# Sequence edits in a minibinder against a clostridial PBS lyase

The target is a PBS lyase from Clostridia, possibly a single domain of it.

Target sequence: MVRTTKEEIITLLEKRDFDRLAALVTEKKANMKYLYRLLYDTESLLRWRAIEGVGAAADRLAAEDPEAVRIILRKLLWSINDESGGIGWSAPECIGEIIYRRPDMFPEFASIILSYADEEILRRGVVWAAGRIARARPALVQKALPGLTVFLDDPDPVVRGYTLRLLDITGTTPGMDRLRPLLDDQSAVPVYANGILEKTTVAALAARVAARESRS

Starting binder sequence: MKLPDEWTDEQKAFALLRALKKELRENSPNGMDFEEFFAQQGTPFNLPLFMFDEEFDRIFKKFVEIIKKVL

Co-folded model of the target and the binder:
Amino acid sequence: MVRTTKEEIITLLEKRDFDRLAALVTEKKANMKYLYRLLYDTESLLRWRAIEGVGAAADRLAAEDPEAVRIILRKLLWSINDESGGIGWSAPECIGEIIYRRPDMFPEFASIILSYADEEILRRGVVWAAGRIARARPALVQKALPGLTVFLDDPDPVVRGYTLRLLDITGTTPGMDRLRPLLDDQSAVPVYANGILEKTTVAALAARVAARESRS
Amino acid sequence: MKLPDEWTDEQKAFALLRALKKELRENSPNGMDFEEFFAQQGTPFNLPLFMFDEEFDRIFKKFVEIIKKVL
């Protein structure tokens, strides 16, 4: 049975075999393009697994060639400013995952990607990336937190939910006046965690932040 | 436009790229887009993510040098 590299990468993503996937990219850096193609699949589990795969592959590349990963980061940033459809809209999450895995090597890219939060089409991904980076290194998002916290009022419930996750991760308490209306908000928020895409609500995420405020 | 002194040349370049794109979108009544502007400078703006890394790196470095001359 002959399997193409594309088919093998999809199979590895379905199995969550990121070690083998990273090895394929390390053997031939051009194999990254098969992950990039999957970034067009908006909101799908496969898209999120491709984002995680980009991070895993970049992490392995960084061990031997950090400059190759800086080129990947620059290409992702350029794609946001270029052909602003499809693939560029997933670039923030990819950048976030790369920095999450190597926060000491690529910290300068955090301030760059976080500055794109003003772009409505990118906001979901940028706020998600902020939370991902903060899980490894809160200091990298600290300066941006006041500007990102305004998105608790964003018309997109997923942006509101990812902002609440960011506040929970960073231990930031926005005050009960800001939280109270969110505690009743049953809008759905998809959260990628542990290789699966779980549904939660704005209310559930707000409750996590509110519980933290009570303990302080 | 004031950019933090501690930023690298490439951080400054991405900030200027974003600002220039916004300026051209908002204040170009005859419709010149970002790609057309950079084509006139001899630098292709529309670099596909699928370009080989070595080709992208060479062109990106040229873009950074052009931006430095504008600063």

All structures and binding effects described here are predicted, and none has been measured.

## 1. F14->R

F14, in the binder's first helix, rests against target R74, L77, W78 and I112. With arginine in its place, predicted binding is greatly reduced. The mutant has no reliable pose, probably because a positive charge suits neither this largely nonpolar patch nor the adjacent R74.

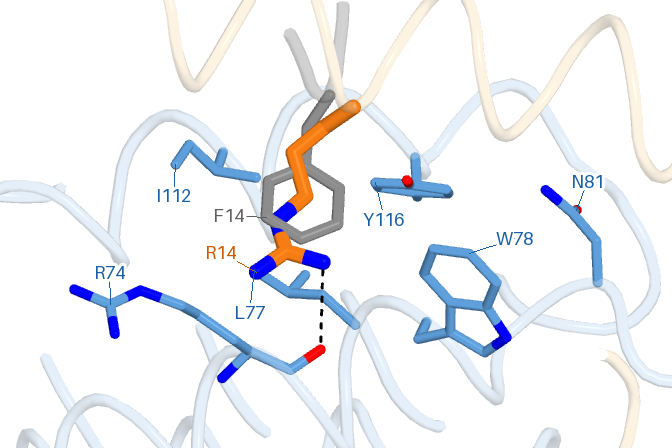
F14->R beside target R74, L77, W78 and I112, with the old side chain gray, the new one orange and target residues blue. Only one of the repeated predictions is pictured each time, with dashes for its possible hydrogen bonds; the text counts only contacts that most of the models share.

## 2. R18->S and K21->Q

Binder R18 hydrogen-bonds to the backbone of target S115, contacts Y116 and pairs with E119, while binder K21 grazes I80 and N81. The double mutant is a poorer predicted binder and cannot be placed with confidence. Losing two positive charges near acidic target residues may be responsible.

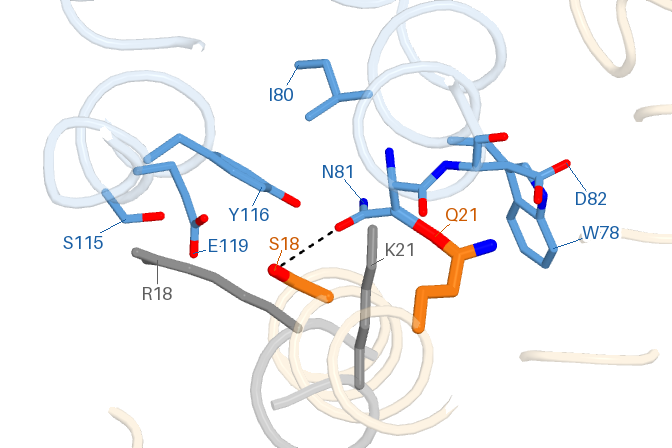
R18->S and K21->Q with target N81, S115, Y116 and E119.

## 3. K21->L and D57->T

K21 has little contact with the target, but D57, in the binder's third helix, lies against target I71 and forms a salt bridge with R74. Replacing both sharply reduces predicted binding. No dependable pose emerges. Loss of the salt bridge is a plausible cause, though the edits are not separated.

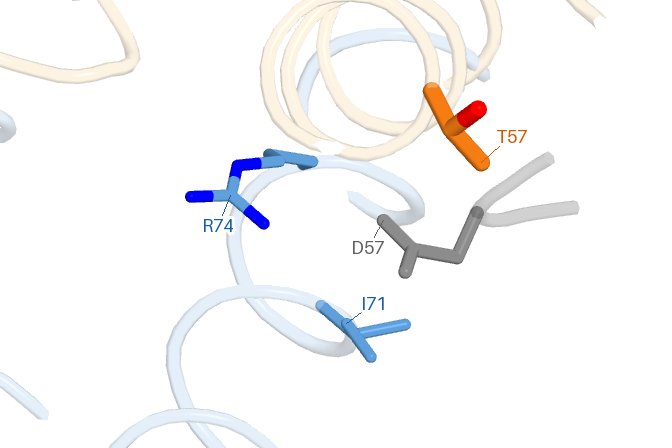
D57->T with target I71 and R74, the mutant overlaid on the parent's pose.

## 4. F60->R and F63->V

Both binder phenylalanines contact target W78, and F60 also meets R74. Predicted binding is reduced in this mutant. Its pose is uncertain, but the edits presumably strip cover from W78 and bring a repelling charge toward R74.

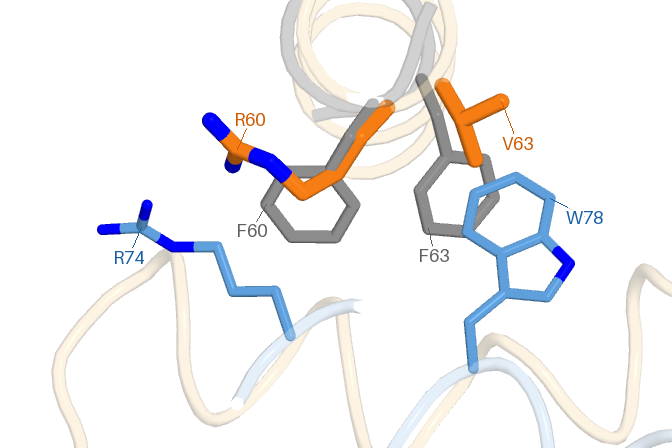
F60->R and F63->V with target R74 and W78.

## 5. E10->S

Binder E10 forms a salt bridge with target R74, while sitting near the like-charged E108. Serine gives a much better predicted binder, which replaces the starting design as the parent sequence.

S10 hydrogen-bonds to target R74 and contacts F109, and binder T8 now reaches E108. The small, neutral side chain probably relieves repulsion while still giving R74 a polar partner.

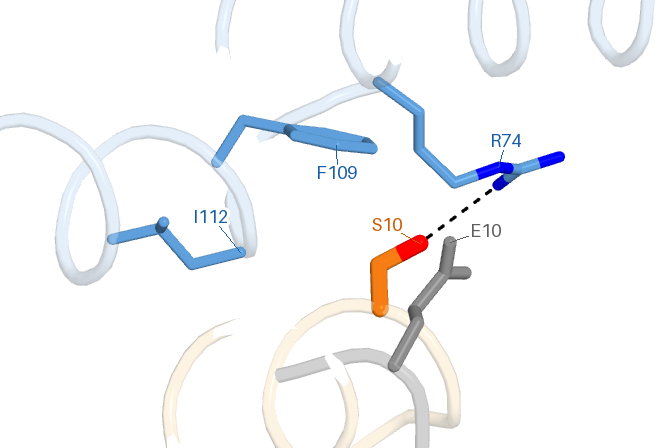
E10->S with target R74, F109 and I112.

## 6. F34->L and F50->D

F34, in the binder's second helix, touches target N81, and the loop residue F50 lies against target K33, Y36 and R37. Predicted binding is improved, and both edits are carried forward.

L34 and D50 only brush the target, but binder F14 and the F45 backbone regain contacts with target W78. Aspartate may also suit the positive K33 and R37, although neither edit can be credited alone.

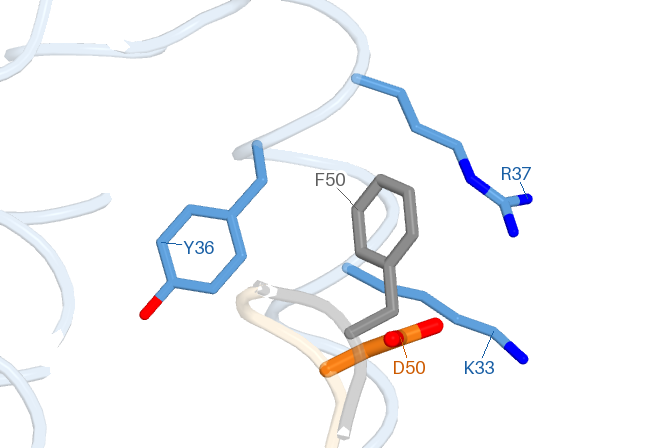
F50->D with target K33, Y36 and R37.

## 7. L17->V and R25->Y

Binder L17 sits against target W78 and N81, whereas binder R25 scarcely reaches E119. The edits leave predicted binding essentially unchanged and are not kept. V17 retains both contacts and Y25 makes no lasting one, suggesting that a smaller branched side chain suffices at position 17.

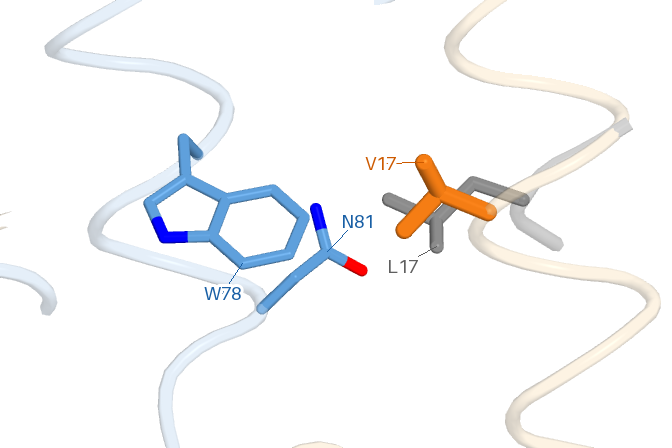
L17->V with target W78 and N81.

## 8. L17->A and F56->W

This mutant alters L17 together with binder F56, which nestles among target R74, K75 and W78. It is a much poorer predicted binder.

W56 keeps the same neighbours, but A17 loses N81, and binder S10 loses R74 and F109. Alanine may leave a gap, or the larger ring may disturb the fit.

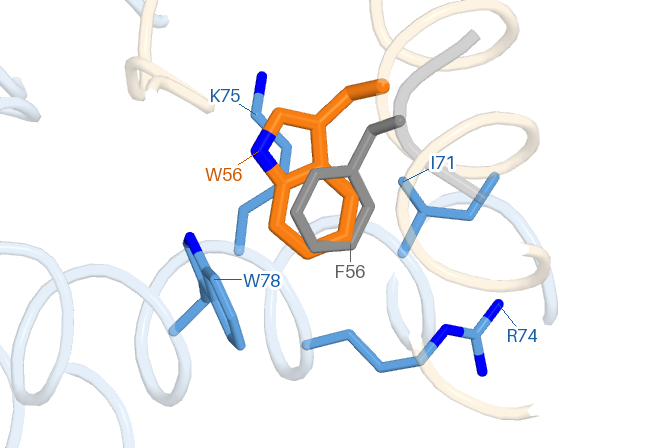
F56->W with target R74, K75 and W78.

## 9. S10->Q and D53->W

In the parent sequence, S10 hydrogen-bonds to target R74, while D53 touches target I71 and pairs with K75. Together the edits greatly reduce predicted binding.

Q10 still meets R74 and F109 but lacks the hydrogen bond, and W53 turns to target K29 and A68. The loss of two polar interactions probably outweighs the new packing.

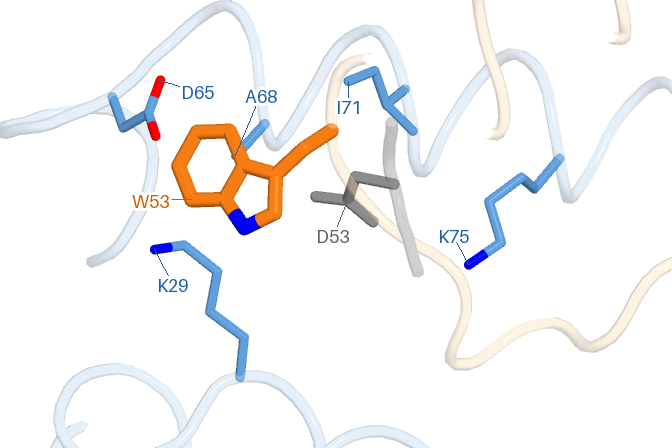
D53->W with target K29, A68, I71 and K75.

## 10. D33->Y and N46->R

In the binder's loops, D33 lies near the like-charged target E83, and N46 skims target D82 and S84. Predicted binding is about the same, so the parent sequence stays.

Y33 contacts E83 and R46 hydrogen-bonds to S84. These gains may be offset by losses elsewhere, including the contact of binder F14 with target W78 and the salt bridge from binder K21 to E83.

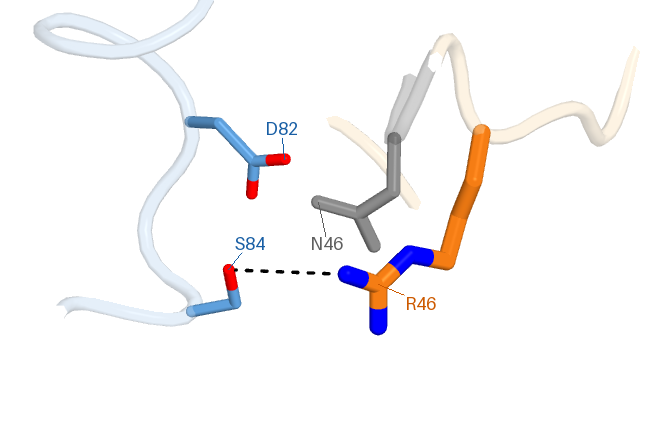
N46->R with target D82 and S84.

## 11. L17->A and L49->H

Alanine at position 17 now accompanies an edit to binder L49, which contacts target Y36, K75, L76 and I87 and hydrogen-bonds through its backbone to K75. Predicted binding is strongly reduced.

H49 retains only I87, and A17 hardly reaches W78. Nonpolar packing thins at both sites, and either could account for the result.

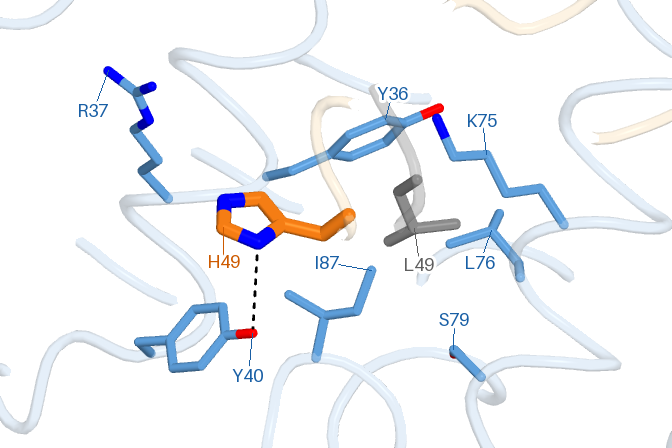
L49->H with target Y36, K75, L76 and I87.

## 12. L17->Y

Here binder L17, beside target W78 and N81, is edited alone. The result is a far poorer predicted binder. Y17 keeps N81 but loses W78, which suggests that the space fits a medium aliphatic side chain and not a bulky ring.

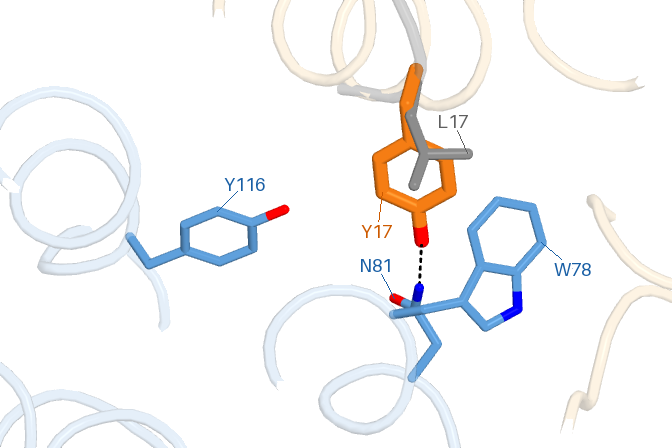
L17->Y with target W78, N81 and Y116.

## 13. D33->T and D57->E

Binder D33 faces the acidic target E83, and binder D57 contacts I71 and pairs with R74. These edits improve predicted binding, and both enter the parent sequence.

T33 rests against E83, while E57 preserves the I71 contact and the salt bridge despite lying near target E67. Relief of repulsion at position 33 may help, but the mutant carrying Y33 also removed that charge without a net gain, so the cause is unresolved.

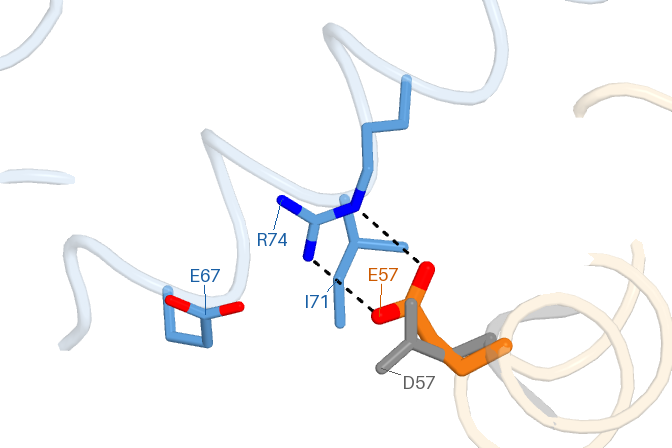
D57->E with target E67, I71 and R74.

## 14. R18->K

Binder R18 now hydrogen-bonds to target S115, contacts Y116 and pairs with D118. With lysine, predicted binding is effectively unchanged, and arginine is retained.

K18 keeps only the hydrogen bond to the S115 backbone. The contacts do not explain this tolerance, though positive charge may be enough.

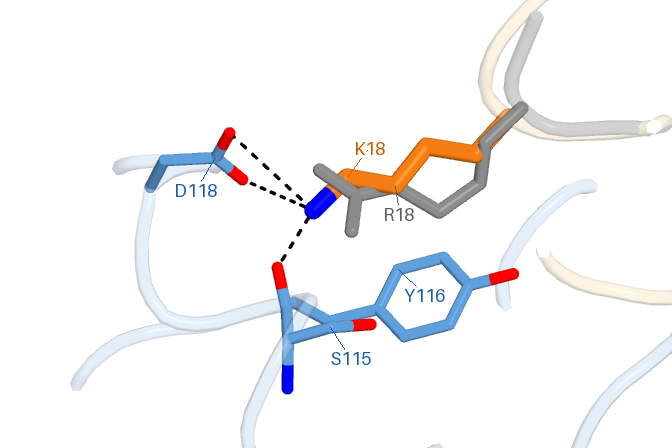
R18->K with target S115, Y116 and D118.

## 15. F56->Q

The ring of binder F56 lies against target R74, K75 and W78. Exchanging it for glutamine greatly reduces predicted binding.

Q56 has no stable target contact, the binder shifts, and its F14 and F45 lose interactions with W78. The ring therefore seems to anchor the wider interface.

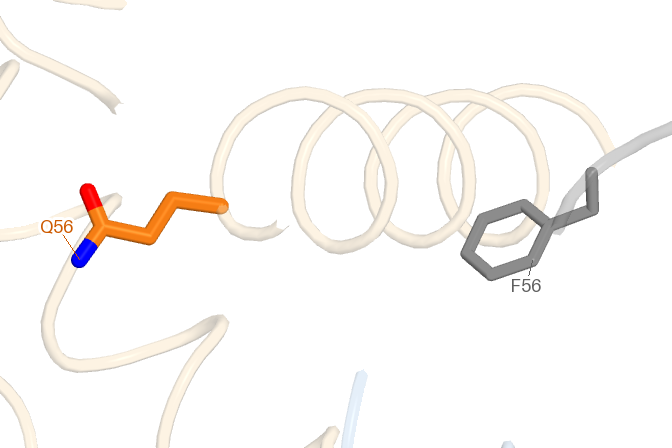
F56->Q, with the parent overlaid on the mutant's pose and no target residue near enough to draw.

## 16. L49->I and D53->W

Binder L49 contacts target Y36, K75 and L76, and binder D53 forms salt bridges with target K29 and K75. This mutant is a poorer predicted binder and is set aside.

I49 trades L76 for I87, while W53 spreads over target K29, L61, A68, I71 and I72. Both mutants containing W53 fare worse, hinting that added surface does not replace charge pairing, although each carries a second edit.

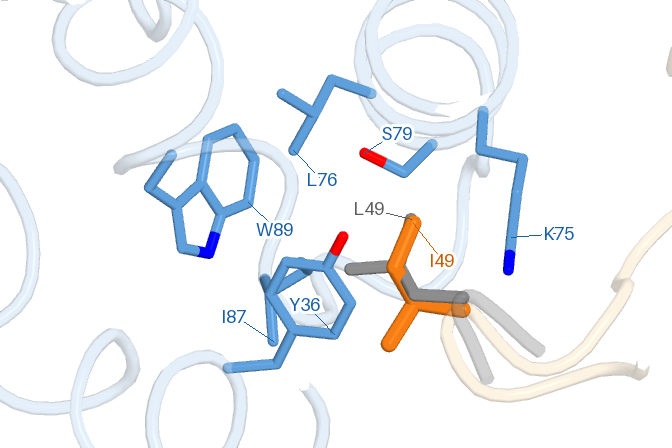
L49->I with target Y36, K75, L76 and I87.

## The resulting design and the target's preferences

The best design carries E10->S, D33->T, F34->L, F50->D and D57->E. It is a much better predicted binder than the start, with a confidently modelled interface.

Final sequence: MKLPDEWTDSQKAFALLRALKKELRENSPNGMTLEEFFAQQGTPFNLPLDMFDEEFERIFKKFVEIIKKVL

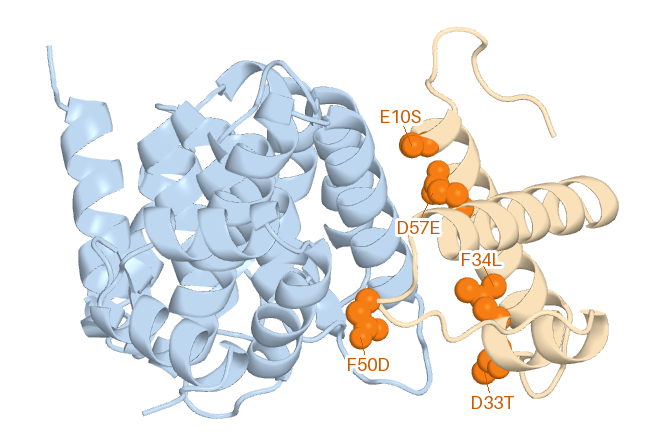
The final complex, with the target pale blue, the binder pale orange and side chains that differ from the start as orange spheres.

The predictions favor a nonpolar core around target W78, with phenylalanine at binder positions 14 and 56 and leucine or valine at 17. Paired edits suggest also keeping F60, F63 and L49.

Around this core, they favor a small, neutral hydrogen-bonding residue at binder position 10. More tentatively, they favor a positive residue at 18 and acidic residues at 53 and 57, facing target K75 and R74. Binder T33, L34 and D50 are supported only in combination with another edit.

The changes to avoid, on these predictions, are charged or polar residues in the core, a bulky ring at 17 and a negative charge beside target E108. Alanine at 17 and tryptophan at 53 or 56 are also suspect, although none is examined alone.